# A nanobody against the spore protease YyaC

## The starting design

The target is the spore protease YyaC from Bacillota, or possibly one domain of it, and the binder is a nanobody (VHH). All structures and changes in binding described here come from computation, with nothing measured.

Target sequence: MNPIEVHYKNSFAAIKIGHYLRPQINRSSAIVCIGTDKCIVDSLGPLTGTLLSKENLTVDIYGTLDRPVHALNINDYMKIIRNKNYDRIIAIDACLSNKKNHGIIEVREGPITPGKGIGKILPEIGDLSIIGVVDSSDRDFHDLIQDTRLSLIYEMAEIICKGIAAGINMRLGEESDSRRQVSISSF

Starting nanobody: QVQLQESGGGLVQPGGSLRLSCAASGFTFSDHNMYWVRQAPEKGLEWVSVIFSDDGSTMYADSVKGRFTVSRDNAKNTLYLQMNSLKPEDAAQYYCSKEFPSDLYPPKLVRGQGTQVTVSS

Here is the predicted structure of the unmutated complex.
């Protein structure tokens, strides 16, 4: 599938994300939210994972504010995740990009390379990637910590969470509708 | 210039049906996802349904699923919403919408003037 890009303020952002994810996600899927709340530009993943955990979804969620998946523990998490043999792994992370991409959520096939913003070499993660552009790549780290708005991070996390929930609910709704039709005809 | 014109609203009894239409011009209709949204008094804008341009698939808000059907006629540049089993809570101003090209800026909602649906016993 071709990648999609949506601005988090687009009124239909979550719906478009859900549409992209619907054919890709099933009960054997996992969502891996990468980052830590110790650095605001890296907090999108764990905030999204925390929001997802409140949605009673049928997929496994890794990486929350309380239990983040980050550079120091990601290899241990990847061992656990690989042993579960998920059909699909959806990776969620923040990135920095060109100023004109600020607020864009990209959804695409292929993995994320986490830890790029802190100069670490970490394993690639995911069959699908959801990447939020939280600030500009031409700003230094000190300015990023002071100036990046939590309100942007939170709104992006909400959109991503709603999009994933919509994709899962549409997929399960399609399966339920088929079983319900069979059930009705069994009268 | 992008123009969207909704029609087909009116007064209907609970359990009744209406069919809304949206005439579109000023853009390549078949290339765009098309949306229905609604606004009830003292409430924010609520998404109702979408029909996607890439595969023709549809999505519905939980509150209308099984009762409403969205469709499009690309030859006539027209979007439709068939509303069955209408409830008092469906009463609202209904708008059709398209995405504005918005990947670089916060987008405006592109919509028409709306059509009123009133449900009363």
């Amino acid at each position: 599938m071709n990648p999609i890009e949506v601005h988090y303020k687009n009124s239909f952002a979550a719906i478009k994300i859900g549409h992209y994810l619907r054919p890709q996600i099933n009960r054997s899927s996992a969502i891996v939210c990468i980052g830590t709340d110790k650095c605001i530009v890296d907090s999108l993943g764990p905030l999204t994972g925390t929001l997802l955990s409140k949605e009673n979804l049928t997929v496994d969620i890794y990486g929350t504010l309380d239990r983040p998946v980050h550079a120091l523990n990601i290899n241990d998490y990847m061992k656990i995740i690989r042993n579960k043999n998920y059909d699909r792994i959806i990776a969620i992370d923040a990135c920095l990009s060109n100023k004109k991409n600020h607020g864009i959520i990209e959804v695409r096939e292929g993995p994320i390379t986490p830890g790029k913003g802190i100069g670490k070499i970490l394993p690639e993660i995911g069959d699908l990637s959801i990447i939020g552009v939280v600030d500009s790549s031409d700003r230094d780290f000190h300015d990023l910590i002071q100036d990046t708005r939590l309100s942007l991070i939170y709104e992006m996390a909400e959109i991503i969470c709603k999009g994933i929930a919509a994709g899962i609910n549409m997929r399960l709704g399609e399966e339920s509708d088929s079983r319900r039709q069979v059930s009705i005809s069994s009268f | 210039q992008v123009q969207l014109q909704e029609s087909g609203g009116g007064l209907v009894q609970p359990g009744g049906s209406l069919r809304l239409s949206c005439a579109a011009s000023g853009f390549t209709f078949s290339d765009h996802n098309m949306y229905w949204v609604r606004q009830a008094p003292e409430k924010g804008l609520e998404w109702v349904s979408v029909i996607f341009s890439d595969d023709g698939s549809t999505m519905y808000a939980d509150s209308v699923k099984g009762r409403f059907t969205v469709s499009r006629d690309n030859a006539k540049n027209t979007l439709y919403l068939q509303m069955n089993s209408l409830k008092p809570e469906d009463a609202a101003q209904y708008y059709c919408s398209k995405e504005f090209p918005s990947d670089l800026y916060p987008p405006k909602l592109v919509r028409g003037q709306g059509t009123q649906v009133t449900v009363s016993s």

Numbering runs sequentially along each chain and follows no antibody scheme. Residues belong to the nanobody unless marked as the target's.

In the starting model, Y35 of CDR1, framework residues V37 and W47, and L109 of CDR3 gather around target F12, a loop residue. CDR2 lies along the neighbouring target helix. F52 rests against target I15 and H19, while D54 and S57 form hydrogen bonds to target H19 and R22, respectively. W47 and M59 also meet target I15, and M59 reaches target M170 on another helix. In CDR3, E99 forms a salt bridge with target K16, and P107 sits against target K9 and N10.

## The target loop from K9 to F12 and its flanking strand

The first variant changes P to L at position 107 in CDR3, and it is less likely to bind, by the model. Proline lies against target K9 and N10, whereas the leucine variant cannot be placed reliably. Proline's ring restricts the backbone, so it may hold CDR3 in a shape that suits this target loop.

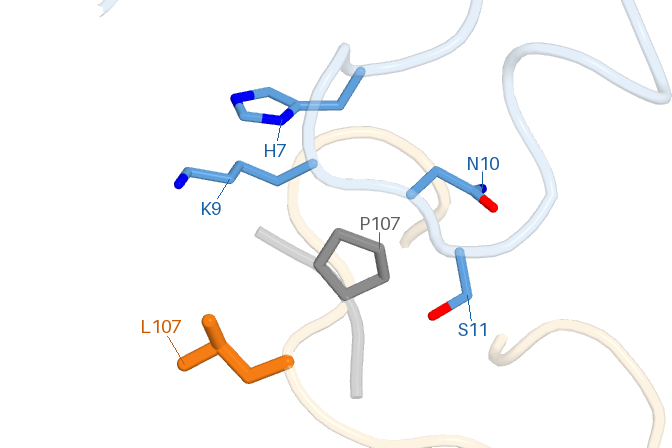
P to L at position 107 is shown with target H7, K9, N10 and S11, the old side chain in gray, the new one in orange and target residues in blue. Dashes in these pictures mark polar contacts in a single prediction; some don't hold up in repeat predictions, and the text doesn't count them.

Changing Y to V at position 105, also in CDR3, leaves predicted binding about the same. Tyrosine only grazes target H7, on a strand, and valine makes fuller contact with it. Elsewhere, Y35 gains a contact with target I15 as M59 loses one. These changes may offset each other, and the starting design remains the current lead.

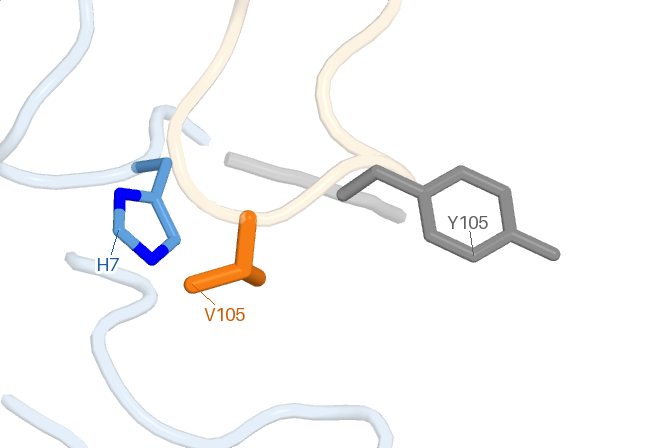
Y to V at position 105 is shown beside target H7.

With Y to G at position 35 in CDR1, the modelled interface deteriorates sharply. Tyrosine presses against target F12, and the glycine variant has no dependable pose. Removing the side chain probably opens a gap beside the target's aromatic ring and may also loosen the nanobody's backbone.

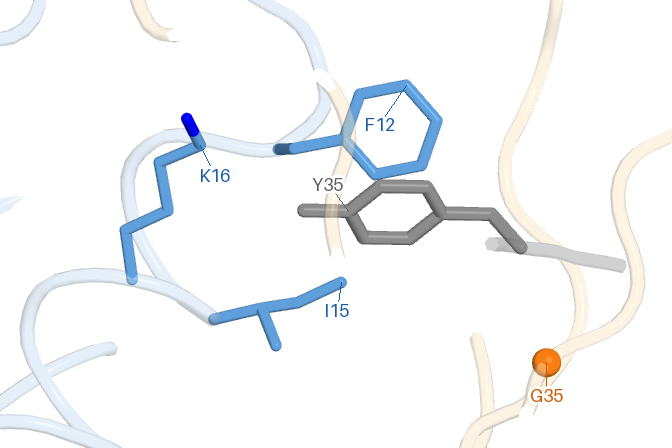
Y to G at position 35 is shown with target F12, I15 and K16.

The mutation S to G at position 102 in CDR3 is expected to hurt. Serine only brushes target H7 and N10, yet with glycine the model finds no convincing placement. Such light contacts do not explain the loss, though extra flexibility in the loop might.

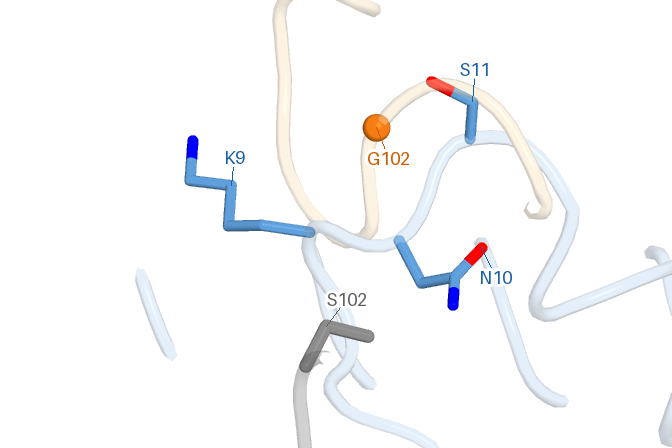
S to G at position 102 is laid onto the earlier pose, near target K9, N10 and S11.

## The hydrophobic patch and the interface rim

A variant with M to L at position 59 in CDR2 is predicted to bind much more weakly. Methionine spans target I15 and M170, while leucine leaves the pose uncertain. Both side chains are hydrophobic, so shape is the likelier cause: the shorter, branched leucine may not reach across the two target helices.

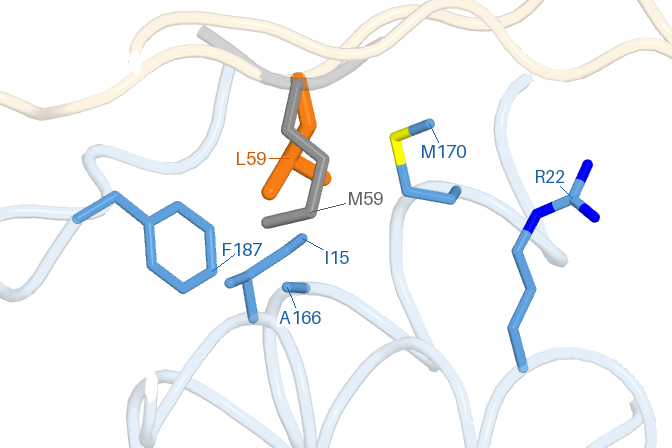
M to L at position 59 is shown with target I15, R22, A166, M170 and F187.

Y to M at position 35 comes out about level in the prediction. Methionine keeps the contact with target F12, but the nanobody shifts. Framework L45 gains a backbone hydrogen bond to target S11 and a contact with target F12, and F52 trades target I15 for target R22. The D54 hydrogen bond to target H19 and the E99 salt bridge to target K16 both disappear. Gains and losses seem to balance, and the mutation is not kept.

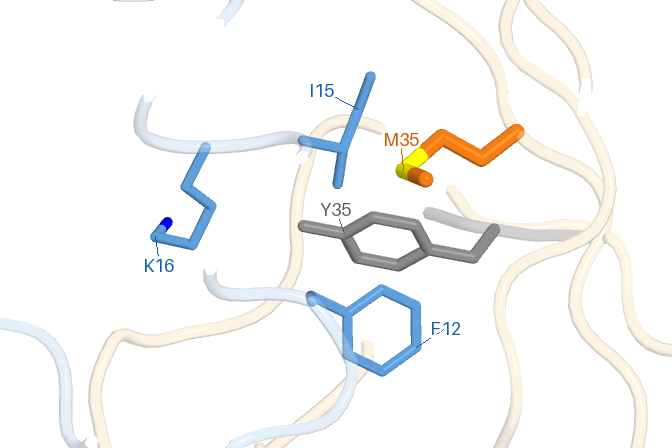
Y to M at position 35 is shown with target F12, I15 and K16.

Changing L to I at position 104 in CDR3 improves the modelled interface. Leucine has no lasting contact with the target, and isoleucine only skims target H7, so direct contact explains little. Isoleucine branches close to the backbone and may favor a useful loop conformation. This variant becomes the current lead.

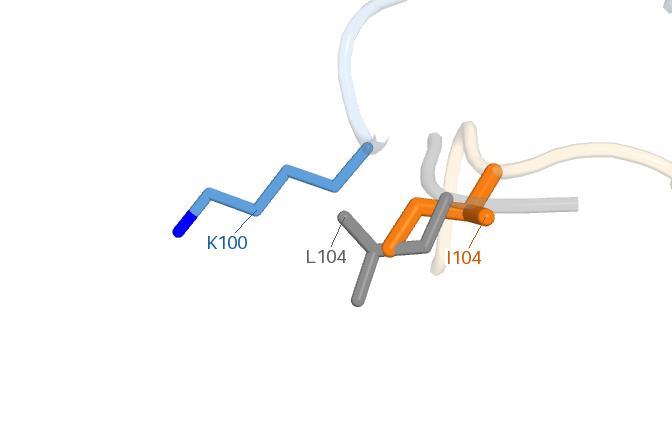
L to I at position 104 is shown with target K100.

## The target helix from I15 to R22 and nearby F12

On that lead, F to Y at position 52 in CDR2 falls far behind in the prediction. Phenylalanine rests on target I15 and H19, and the tyrosine variant has no reliable placement. The only addition is a hydroxyl, which may find neither room nor a hydrogen-bond partner against the helix.

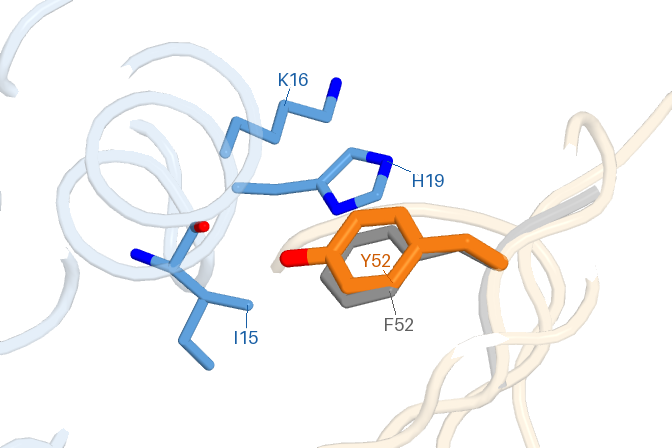
F to Y at position 52 is laid onto the earlier pose, with target I15, K16 and H19.

E to F at position 99 in CDR3 makes the nanobody much less likely to bind, by the model. Glutamate lies along target K16 and pairs with its positive charge. With phenylalanine, no clear pose emerges. Losing the salt bridge and putting a bulky nonpolar ring beside the lysine could both contribute.

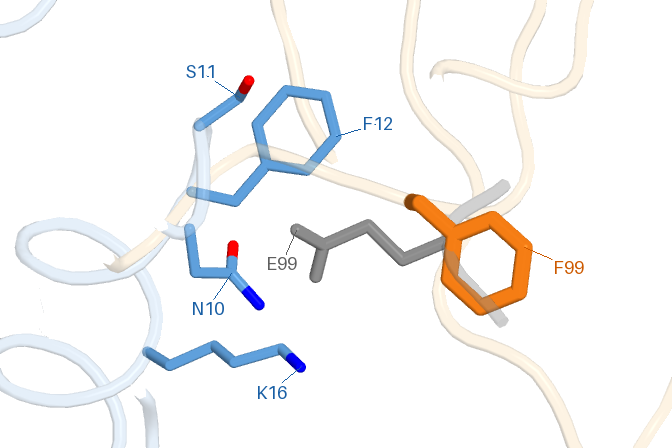
E to F at position 99 is laid onto the earlier pose, with target N10, S11, F12 and K16.

Predicted binding weakens with Y to F at position 35. The ring still meets target F12, but the pose moves. S57 gains a hydrogen bond to target H19, and the S102 backbone gains one to target N10. Meanwhile F52, D54 and P107 lose their packing against target I15, H19 and K9, respectively. The hydroxyl may help seat an aromatic ring here, although methionine's level result shows that the model does not always require it.

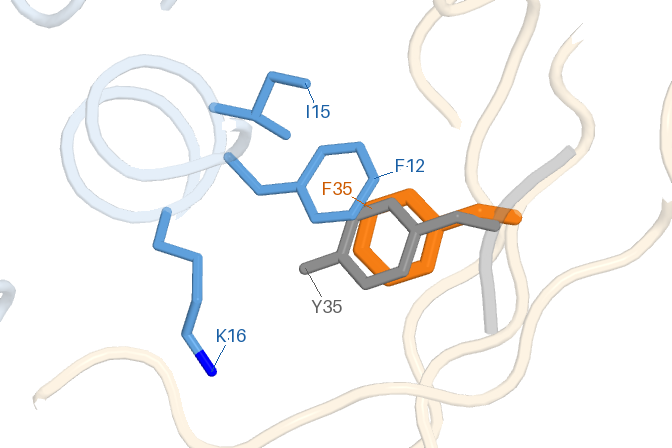
Y to F at position 35 is shown with target F12, I15 and K16.

The variant with E to D at position 99 is predicted to bind more tightly. Aspartate keeps the salt bridge to target K16, though in this model it lacks glutamate's packing against that lysine. Together with the phenylalanine result, this suggests that the charge matters and that a shorter, less flexible side chain presents it better. D99 joins I104 in the current lead.

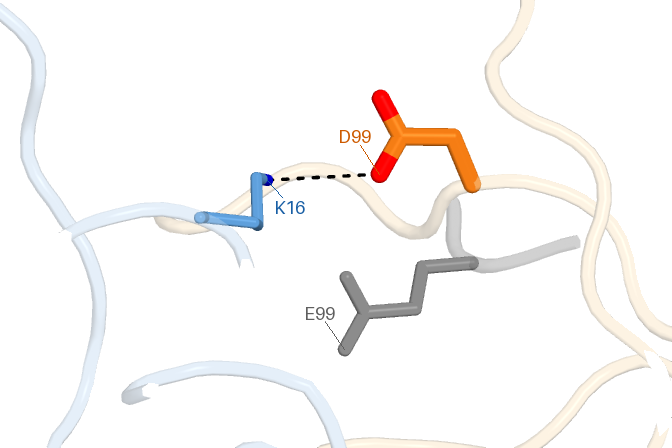
E to D at position 99 is shown with target K16, the old binder laid onto the new pose.

D to E at position 55 in CDR2 is expected to hurt badly. In the current lead, aspartate forms a salt bridge with target R22. Glutamate holds no consistent target contact, the pose shifts, and D54 no longer lies against target H19. The charge is unchanged, so the extra methylene probably puts the carboxylate in the wrong place for the arginine.

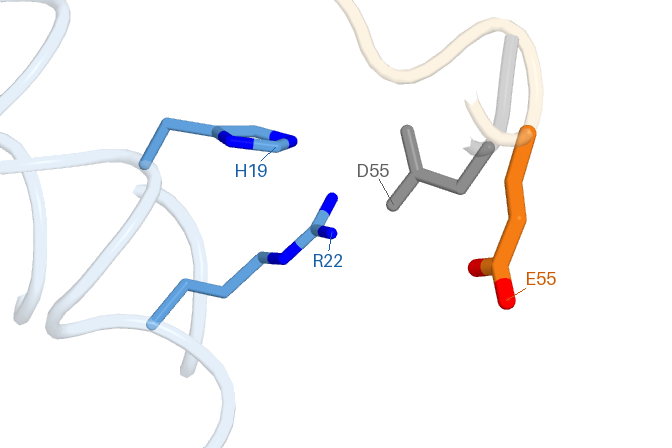
D to E at position 55 is shown with target H19 and R22.

## The surroundings of target F12 and the face toward M170

K to M at position 98, at the base of CDR3, comes out ahead in the prediction. Both residues make only glancing contact with target F12, so the contacts do not account for the gain. A neutral side chain of similar length may be easier to accommodate near this hydrophobic cluster. The current lead now carries M98, D99 and I104.

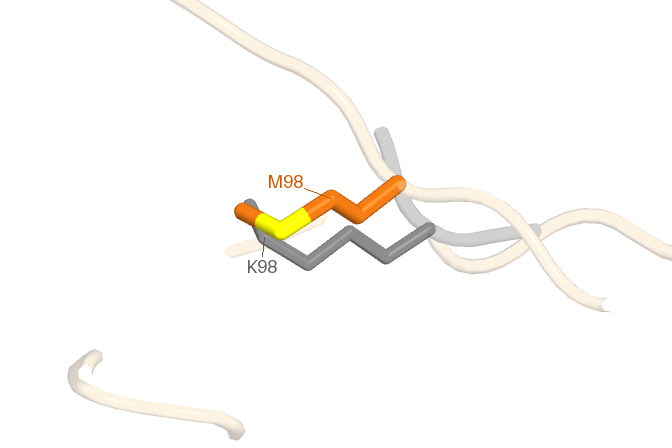
K to M at position 98 is shown with no target residue close enough to draw.

Combining Y to M at position 35 with S to V at position 102 lowers the modelled likelihood of binding. Y35 by now touches target F12 and I15, and methionine keeps only the former. S102 has no stable target contact in this lead, whereas valine meets target V6, F12 and K16 and forms a backbone-to-backbone hydrogen bond with target H7.

The pose shifts, bringing F100 against target F12 and I15 and giving P101 a backbone hydrogen bond to target N10. F52, D54 and S97 lose their packing against target I15, H19 and F12, respectively. The new CDR3 contacts apparently fail to repay those losses. Neither mutation can be blamed alone, and neither is kept.

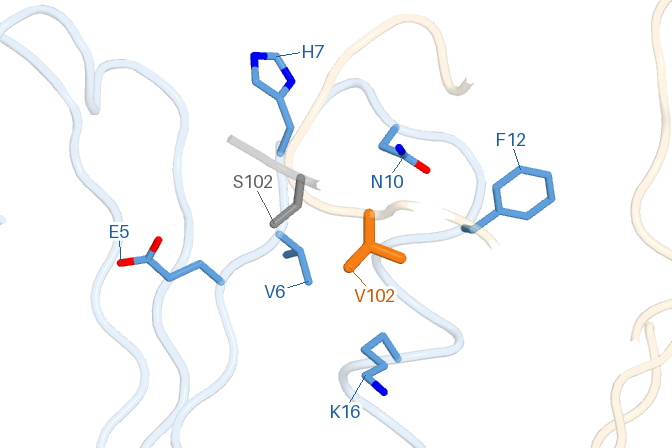
S to V at position 102 is shown with target E5, V6, H7, N10, F12 and K16.

When Y to E at position 35 is paired with L to F at position 109, the modelled interface deteriorates severely. Both original residues flank target F12, with Y35 also touching target I15, and the variant cannot be positioned with any certainty. A charge in this nonpolar site and crowding by the larger ring are both plausible causes, which this pair cannot separate.

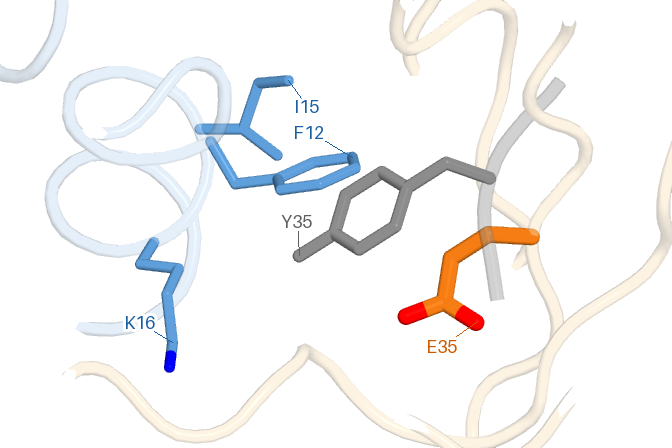
Y to E at position 35 is shown with target F12, I15 and K16.

Together, M to W at position 59 and F to Y at position 100 are expected to help. In the current lead, M59 contacts only target M170. Tryptophan spreads over target G18, H19 and R22 on one helix, target A166 and M170 on the other, and target I184 near the chain's end. In CDR3, F100 has no persistent target contact, and tyrosine just brushes target N10. The broad indole ring looks the likelier contributor, but no variant isolates it. Both mutations enter the current lead.

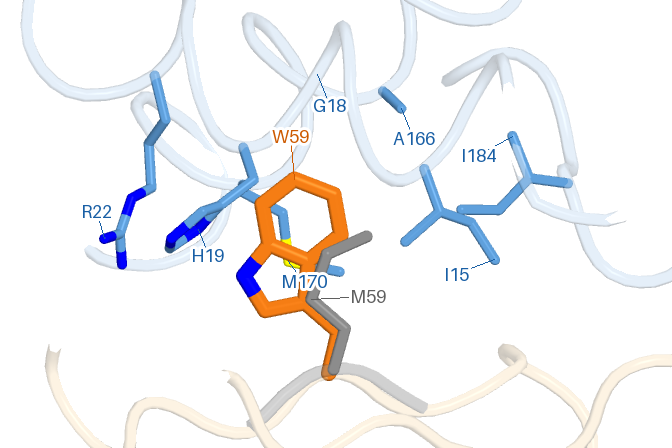
M to W at position 59 is shown with target I15, G18, H19, R22, A166, M170 and I184.

With Y to L at position 35, the nanobody is predicted to bind more weakly. Leucine retains target F12 but loses target I15, and the pose shifts. W59 picks up target I15, S57 hydrogen-bonds to target H19, and S102 hydrogen-bonds to the backbone of target E5. However, V37 and S97 part from target F12, and D54 loses its packing against target H19. Leucine seems to support the enclosure of target F12 less well, so tyrosine stays.

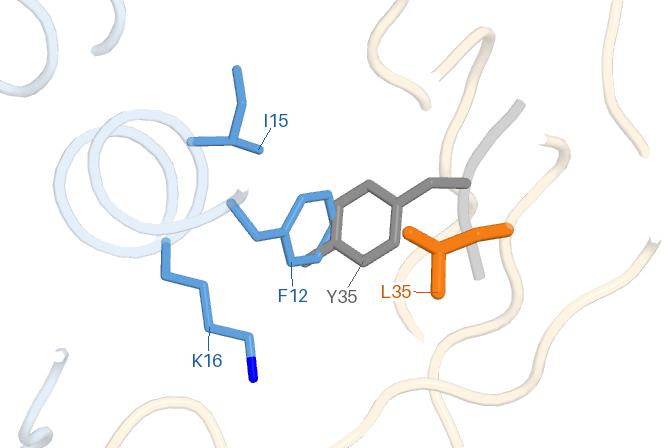
Y to L at position 35 is shown with target F12, I15 and K16.

## The whole interface

The best design carries M to W at position 59, K to M at 98, E to D at 99, F to Y at 100 and L to I at 104. It comes out far ahead of the start in the prediction, and its interface is modelled with confidence.

Final nanobody: QVQLQESGGGLVQPGGSLRLSCAASGFTFSDHNMYWVRQAPEKGLEWVSVIFSDDGSTWYADSVKGRFTVSRDNAKNTLYLQMNSLKPEDAAQYYCSMDYPSDIYPPKLVRGQGTQVTVSS

In this model the framework also engages the end of the target chain. V37, L45 and W47 meet target F187, E46 lies against target S185, and W47 forms a backbone-to-backbone hydrogen bond with that serine. D99 rests against target K16, although its earlier salt bridge is not seen.

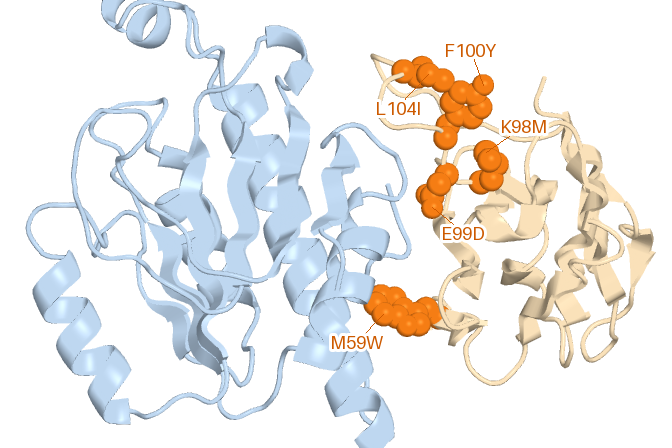
The final complex is shown with the target in pale blue, the nanobody in pale orange and side chains that differ from the start as orange spheres.

## What the target wants from a binder

The predictions favor a hydrophobic enclosure for target F12 and I15, built from Y35, V37, W47, V50, F52 and L109. Nothing tried at position 35 beats tyrosine: methionine alone roughly matches it, phenylalanine and leucine trail, and glycine falls far behind. Along the target helices, the model prefers phenylalanine at 52 and a far-reaching hydrophobic side chain at 59, with tryptophan, tested only alongside Y100, doing best.

Short acidic side chains are favored opposite the target's basic residues, with D55 facing target R22 and D99 facing target K16. CDR3 does best with M98, I104 and P107, even though the first two have little direct contact with the target.

The predictions argue against tyrosine at 52, glutamate at 55, leucine at 59 or 107, phenylalanine at 99 and glycine at 102. They also give no advantage to shifted poses that gain contacts elsewhere while loosening those of F52 and D54 with target I15 and H19.